Student: The target is a bacterial cytoplasmic protein, or possibly one domain of it: MEIKKASEYSIYNMAELANSILAGCYYCKSIFNASEIKETTDDGKTALCPKCGIDSVLPESSPFQLNSETLTALNKFWF

The starting nanobody, numbered sequentially along its chain, is: DVQLVESGGGLVQPGGSLRLSCAASESIASISRLAWYRQGPGEQRELVAVIYSDGRTVYADSVKGRFTISRDNAKNMVYLLMSNLRPEDTAVYYCNRRAGGPWGQGTQVTVSS

Predicted complex (target, then binder):
């Protein structure tokens, strides 16, 4: 199921985020500019959310729309 | 697959302390994220605390200042030290990893006078 694949886009995503304008976090459900990302894990390869610090950041180029409904559905499944 | 087994739960009075343990079936040194979740009676599961492989931690607002997550890679253990426990902390506590997957049986924590 598509929701079950979200981790494929939130892990090892810094290269994708470097080419993105927007990102969204499916823990705190915030949407923000990818340039706001300052901290990482996985040796710099995975973004941490600039609002909450959790590694649940989706680039805008992922299959998931960055909107409240989608982030809420992802939150409910993963968290 | 890494198997994670929770233990250390019990009955404790409000204001008390308890340490939960999560034993891994293989090395956790390469596991990027480990977390504790909890599920109260009739409630959905919620994230409690996260620890990353570099030692960074994140806590739910409801437990900040009262709970401490830690990992001991040499013993393949993750711990949750719970202090100043409240009745609303009553739940089954689960340990899980980043990719999700099957939940264990968990360990029951009951805070009651």
């Amino acid at each position: 199921m598509e929701i079950k694949k979200a981790s494929e886009y939130s892990i090892y995503n810094m290269a994708e985020l470097a080419n993105s304008i927007l990102a969204g976090c499916y823990y705190c459900k915030s949407i923000f500019n990818a340039s706001e990302i300052k901290e990482t894990t996985d040796d710099g390869k995975t973004a941490l959310c600039p609002k909450c610090g959790i590694d649940s950041v989706l680039p805008e180029s992922s299959p998931f729309q960055l909107n409240s409904e989608t982030l809420t559905a992802l939150n409910k499944f993963w968290f | 697959d890494v198997q994670l087994v929770e233990s250390g739960g019990g009955l404790v009075q409000p204001g008390g302390s308890l340490r939960l343990s999560c034993a891994a079936s293989e090395s956790i040194a390469s596991i990027s994220r480990l977390a504790w979740y909890r599920q109260g009676p009739g409630e959905q599961r919620e994230l409690v605390a996260v620890i990353y492989s570099d030692g960074r931690t994140v806590y739910a607002d409801s437990v900040k200042g009262r709970f401490t997550i830690s990992r001991d890679n040499a013993k393949n253990m993750v711990y949750l030290l719970m202090s100043n426990l409240r009745p609303e902390d009553t739940a089954v506590y689960y340990c899980n990893r980043r990719a999700g997957g099957p939940w264990g049986q968990g360990t029951q924590v009951t805070v009651s006078s």

Tutor: Every structure and outcome here is a model's prediction, and nothing has been measured.

Student: What happens with R to T at position 98 and G to R at position 100, both in CDR3?

Tutor: A large predicted loss against the starting design, our first reference. The binder's R98 lies against target I11 and forms salt bridges with target D42 and D55, while its G100 only grazes target W78. The mutant has no reliable pose. Threonine cannot supply that positive charge, though the new arginine at 100 may also be to blame.

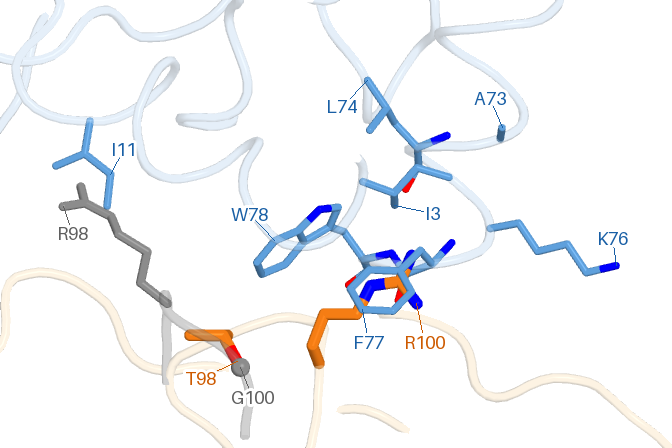
R to T at position 98 and G to R at position 100, overlaid on the earlier pose near target I11, F77 and W78, with old side chains gray, new ones orange and target residues blue. Only one of the repeated predictions is pictured each time, with dashes for its possible hydrogen bonds; a bond that most other predictions lack is treated as absent in the text.

Student: And D to Y at position 54, in CDR2?

Tutor: That mutant is predicted to bind far more weakly. The binder's D54 only brushes target T40, yet with tyrosine the model cannot place the nanobody confidently. So faint a contact doesn't explain the loss; perhaps the ring lacks room.

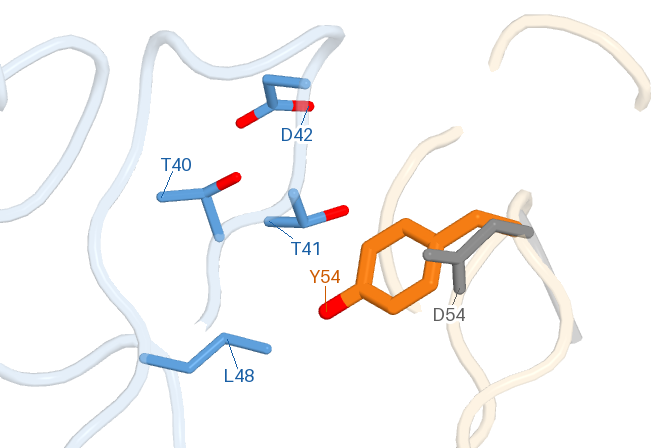
D to Y at position 54, overlaid on the earlier pose by target T40, T41 and D42.

Student: What about S to R at position 32, in CDR1, with Y to F at position 52, in CDR2?

Tutor: It is much less likely to bind, by the model, and has no dependable pose. The binder's S32 hydrogen-bonds to target D42. Its Y52 rests on target L48 and D55 and hydrogen-bonds to D55, including the backbone. Phenylalanine lacks the hydroxyl and arginine is far longer than serine, so either could disrupt these bonds.

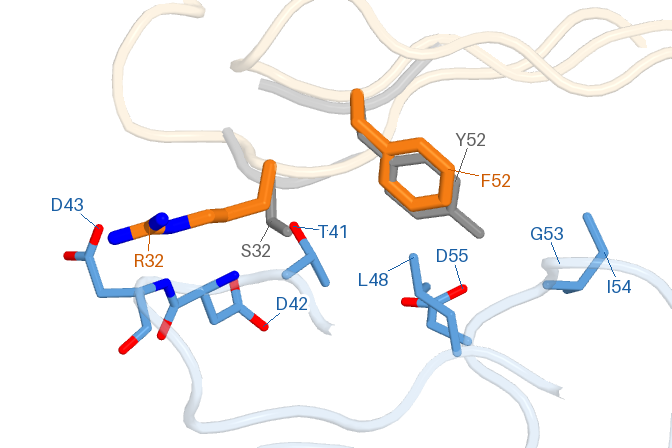
S to R at position 32 and Y to F at position 52, overlaid on the earlier pose near target D42, L48 and D55.

Student: Next, R to F at position 98 with G to W at position 100?

Tutor: The pair is predicted to impair binding severely. No trustworthy pose emerges. The binder gives up the charge that pairs with target D42 and D55 and puts a bulky ring where glycine sat near target W78, and the effects can't be separated.

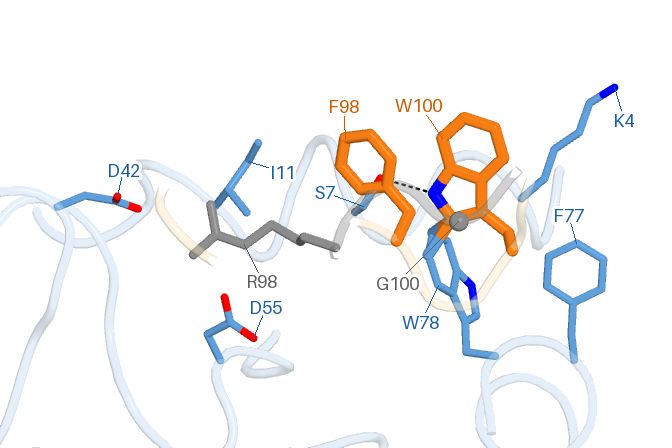
R to F at position 98 and G to W at position 100, with target D42, D55 and W78.

Student: How does R to Q at position 56, in CDR2, fare?

Tutor: It gives a predicted gain and becomes the reference. The binder's R56 lay against target E39 and L48, with a salt bridge to E39 and a hydrogen bond to the backbone of target T40. Glutamine keeps only the backbone bond, while the binder's D54 gains a hydrogen bond to target T41. The shorter polar side chain may let the loop settle better, and the salt bridge appears dispensable.

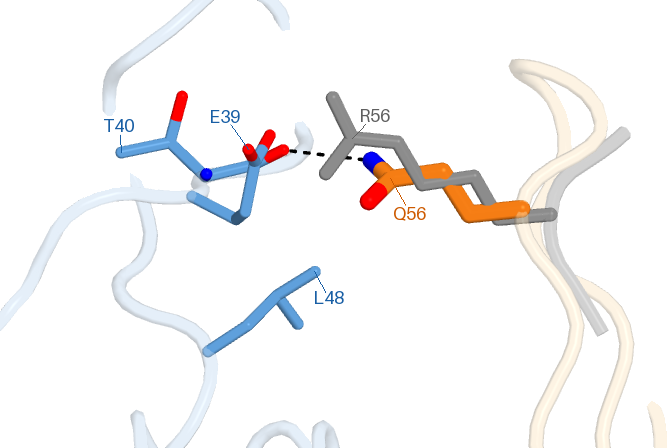
R to Q at position 56, beside target E39, T40 and L48.

Student: Suppose we take Q to R at position 56, together with R to W at position 98?

Tutor: That is predicted to bind more weakly than the reference. The binder's R56 again reaches target E39 and L48, but not the T40 backbone. Its W98 trades the salt bridges for a hydrogen bond to target D55 and broad packing that includes target Y26, I54, W78 and F79. Binder L47 gains a backbone bond to target F79, but binder Y37 leaves F79, binder Y52 loses a bond to the target's G53 backbone, and binder D54 loses target T41. Since the mutant also undoes a favorable change, tryptophan can't be blamed alone.

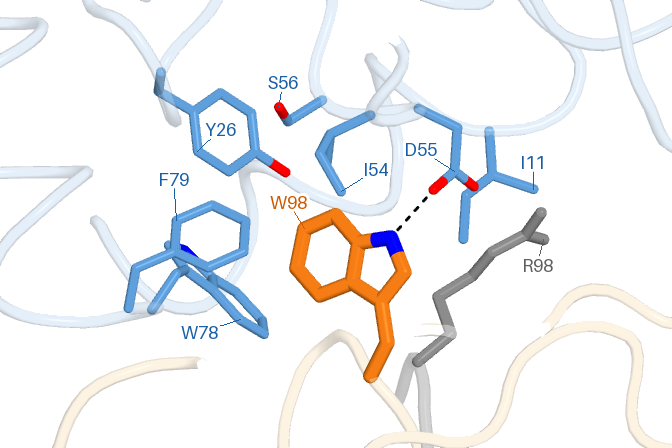
R to W at position 98, among target Y26, I54, D55, W78 and F79.

Student: What does Y to P at position 52 do?

Tutor: By the model, it makes binding far less likely, with no settled pose. In the reference, the binder's Y52 packs against target L48 and D55 and hydrogen-bonds to the backbone of target G53 and D55, as well as the D55 side chain. Proline offers neither the aromatic ring nor the hydroxyl, and may distort CDR2.

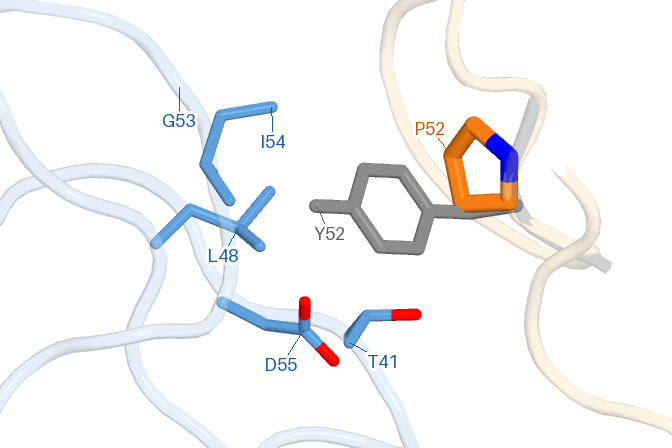
Y to P at position 52, overlaid on the earlier pose by target L48, G53 and D55.

Student: And Y to F at position 52 with A to S at position 99, in CDR3?

Tutor: The predicted loss is large, and the pose is uncertain. The binder's A99 hardly reaches target W78, so I suspect the missing hydroxyl at 52, which would bond to the target around G53 and D55. The serine could still contribute.

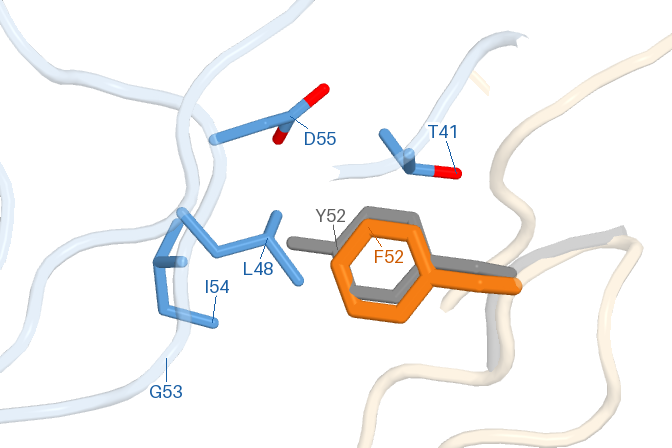
Y to F at position 52, overlaid on the earlier pose near target L48, G53 and D55.

Student: How about Q to A at position 56 with R to Y at position 98?

Tutor: This mutant is predicted to bind much more weakly, and the model finds no convincing placement. Alanine has no polar group to offer the target's T40 backbone, and tyrosine cannot form salt bridges with target D42 and D55. Either could matter.

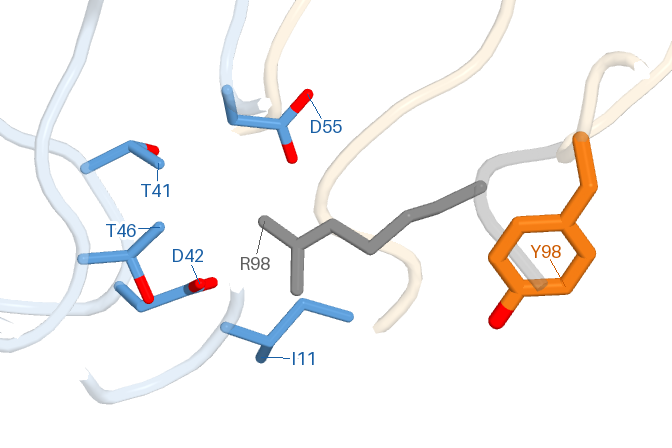
R to Y at position 98, overlaid on the earlier pose near target I11, D42 and D55.

Student: What comes of S to N at position 53, in CDR2?

Tutor: It is predicted to improve binding, so the reference now carries N53 and Q56. Neither serine nor asparagine makes a lasting contact with the target, so contacts don't explain the gain. An effect on the loop's shape is only a guess.

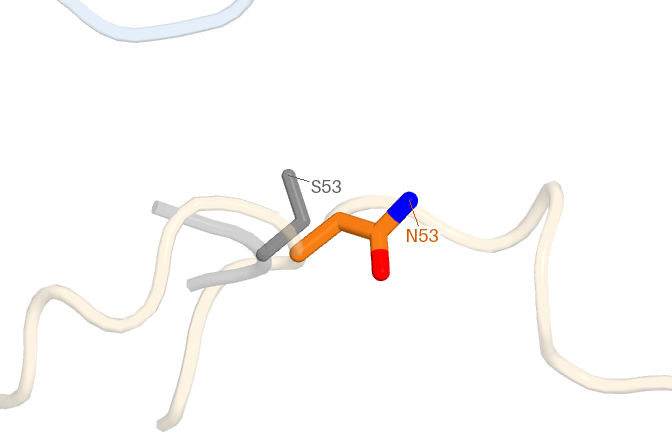
S to N at position 53, with no target residue close enough to draw.

Student: And V to I at position 50, also in CDR2?

Tutor: A predicted loss. Both side chains sit against target I54, but in the mutant the binder's R33 loses contact with target F79, and its Y52 loses the bond to the target's G53 backbone. The extra carbon may nudge the neighbors out of place in an already snug spot.

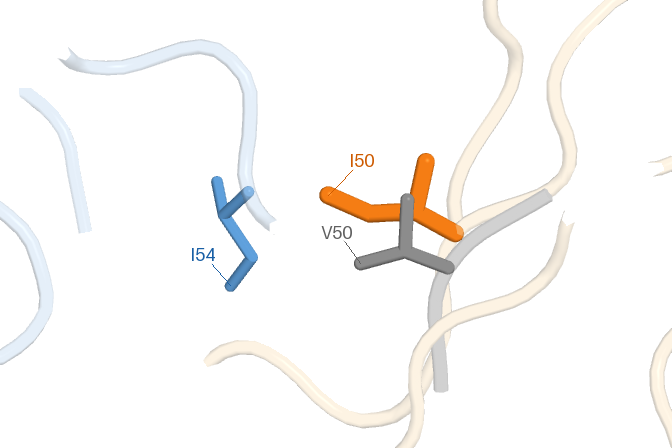
V to I at position 50, next to target I54.

Student: What of Y to W at position 52 with A to I at position 99?

Tutor: Together they are predicted to impair binding greatly, leaving no reliable pose. The binder's A99 now rests on target W78, where isoleucine could crowd it. Tryptophan at 52 is aromatic, but larger and unlikely to reproduce tyrosine's bonds to the backbone of target G53 and D55.

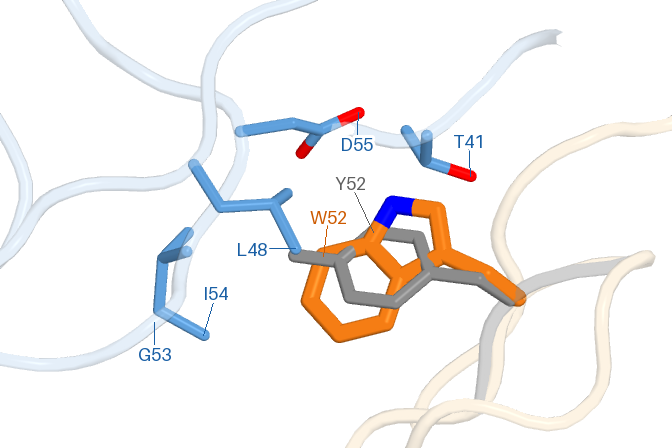
Y to W at position 52, overlaid on the earlier pose by target L48, G53 and D55.

Student: Then Y to T at position 52 on its own?

Tutor: It is far less likely to bind, by the model, which cannot settle on a pose. Threonine has a hydroxyl, but is probably too short to reach the target's G53 and D55 backbone or to cover target L48.

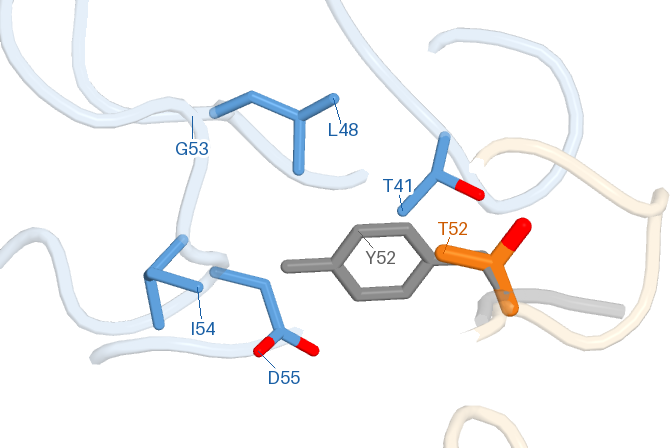
Y to T at position 52, overlaid on the earlier pose near target L48, G53 and D55.

Student: What happens with S to N at position 32 and V to L at position 58, in CDR2?

Tutor: The model predicts a large loss and no dependable pose. The binder's S32 hydrogen-bonds to target D42, and its V58 fits against target G53 and I54. Both mutations keep the general chemistry but add bulk, so crowding at either site is plausible.

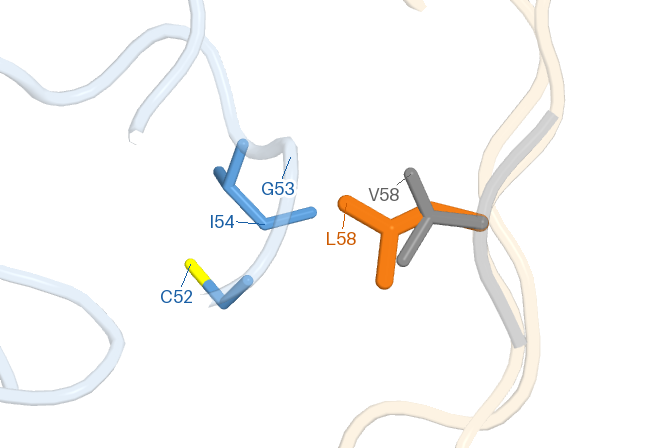
V to L at position 58, overlaid on the earlier pose by target C52, G53 and I54.

Student: And Y to F at position 52 with D to E at position 54?

Tutor: Binding is predicted to be far weaker, with the placement unresolved. Glutamate keeps the charge of the binder's D54 but may overshoot its partner, target T41. Every mutant containing F52 has fared badly, which points toward the hydroxyl, although each carries another mutation too.

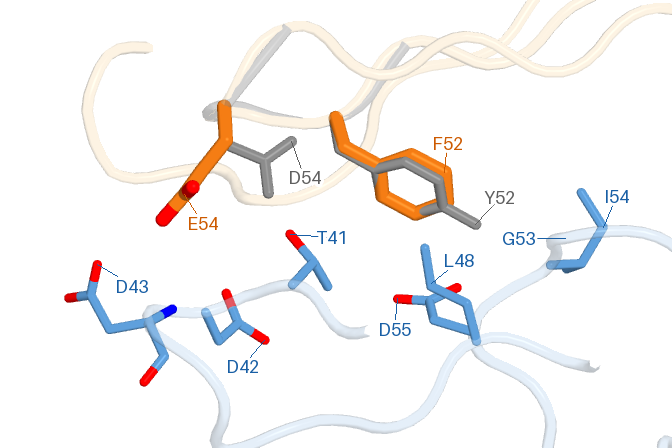
Y to F at position 52 and D to E at position 54, overlaid on the earlier pose near target T41, L48 and D55.

Student: How about R to Y at position 33, in CDR1, with G to P at position 100?

Tutor: That brings a large predicted gain, and both mutations join the reference. The binder's R33 touched target D55 and F79 and formed a salt bridge with D55; tyrosine keeps just the F79 contact. Where glycine skimmed target F77 and W78, the binder's P100 packs against them. Binder R98 also picks up target F79, while binder Y37 lets it go. Rings plausibly suit this aromatic patch, and proline may stiffen CDR3, but neither mutation can take the credit alone.

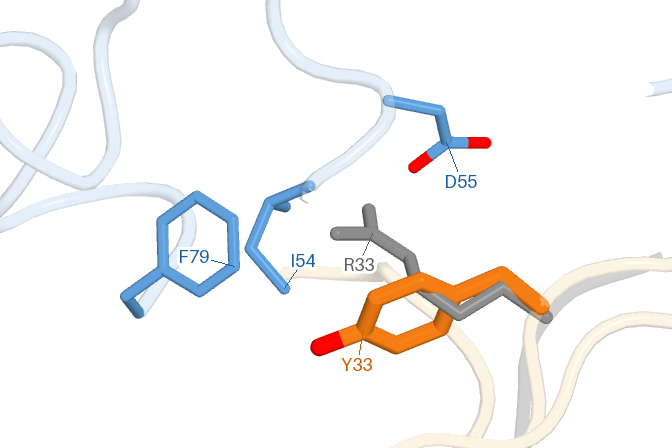
R to Y at position 33, beside target I54, D55 and F79.

Student: What does S to P at position 32 do?

Tutor: It is predicted to bind much more weakly. In this reference the binder's S32 only grazes target T41 and D42, and proline still grazes D42. However, binder Y33 and R98 both lose target F79. Proline's constrained backbone may shift CDR1, disturbing packing beyond its own site.

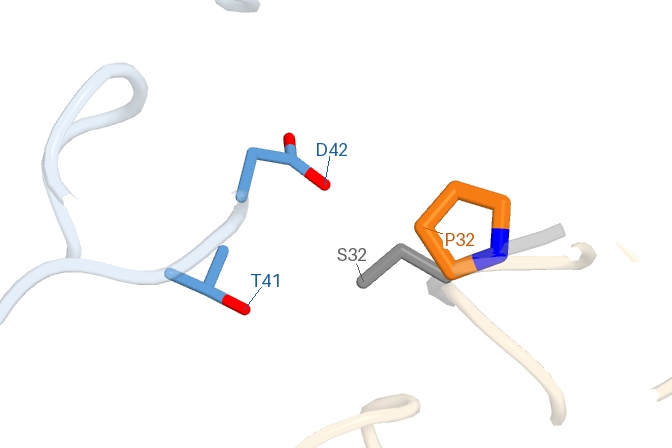
S to P at position 32, near target T41 and D42.

Student: And Q to Y at position 56?

Tutor: The predicted loss is large. Tyrosine lies against target L48 but gives up glutamine's bond to the target's T40 backbone. The binder's Y52 also loses its bond to the target's G53 backbone, although binder R98 gains contact with target W78. The added packing apparently cannot make up for those hydrogen bonds.

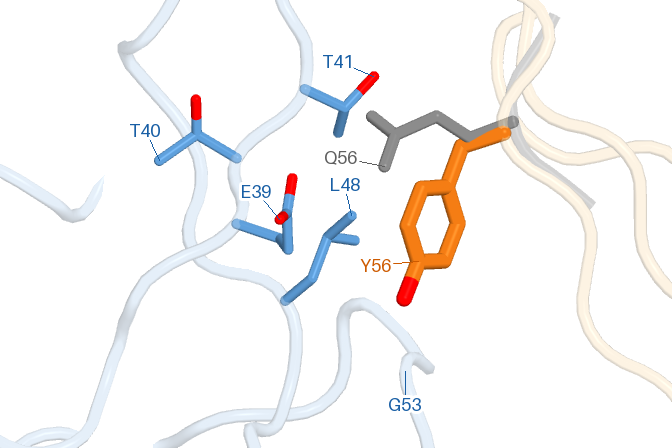
Q to Y at position 56, with target E39, T40, L48 and G53.

Student: What about Y to R at position 52?

Tutor: The mutant is much less likely to bind, by the model, and has no credible pose. Arginine might seem a good partner for target D55, but the binder's Y52 packs against target L48 and D55 and bonds to the backbone of G53 and D55. A flexible, charged chain probably can't copy that geometry.

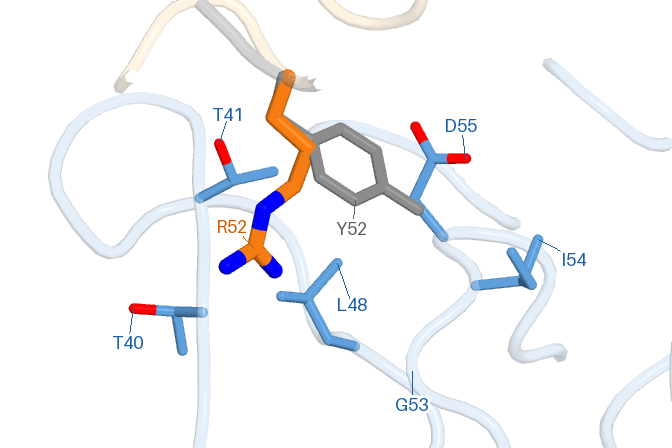
Y to R at position 52, overlaid on the earlier pose by target L48, G53 and D55.

Student: Which design comes out best overall?

Tutor: The one with R to Y at position 33, S to N at position 53, R to Q at position 56 and G to P at position 100. It is predicted to bind far more tightly than the start, with a confidently modelled interface: DVQLVESGGGLVQPGGSLRLSCAASESIASISYLAWYRQGPGEQRELVAVIYNDGQTVYADSVKGRFTISRDNAKNMVYLLMSNLRPEDTAVYYCNRRAPGPWGQGTQVTVSS

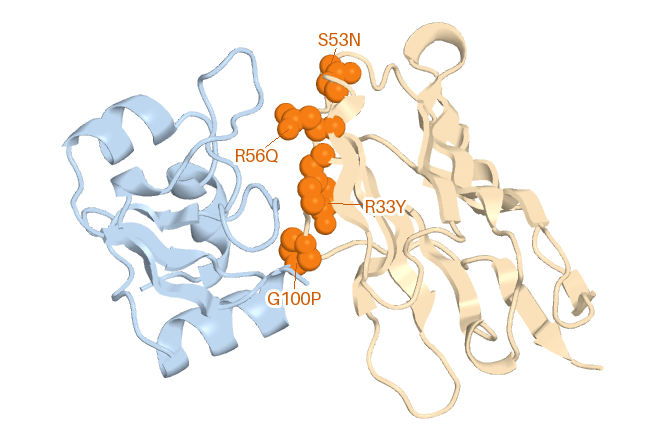
The whole final complex, with the target pale blue, the binder pale orange and side chains that differ from the start as orange spheres.

Student: So what does this target want from a binder?

Tutor: The predictions favor a close-fitting CDR2 built around Y52, whose ring and hydroxyl suit target L48, G53 and D55. Beside it, they favor modest polar side chains, binder D54 and Q56, bonding to target T41 and the T40 backbone. Binder N53 is preferred without a clear reason. The binder's hydrophobic V50, V58 and framework L47 gather around target I54, with L47 also meeting target Y27.

They also favor rings against the target's aromatic F77, W78 and F79, supplied by binder Y33 and P100 as a pair. Binder R98 provides a positive charge for target D55 and looks worth keeping, though it was never replaced alone.

They disfavor every replacement tried at binder position 52, tyrosine at 54 or 56, extra bulk at 50 and proline at 32. A salt bridge or added packing is no guarantee of a predicted gain, especially when hydrogen bonds to the target's backbone are lost.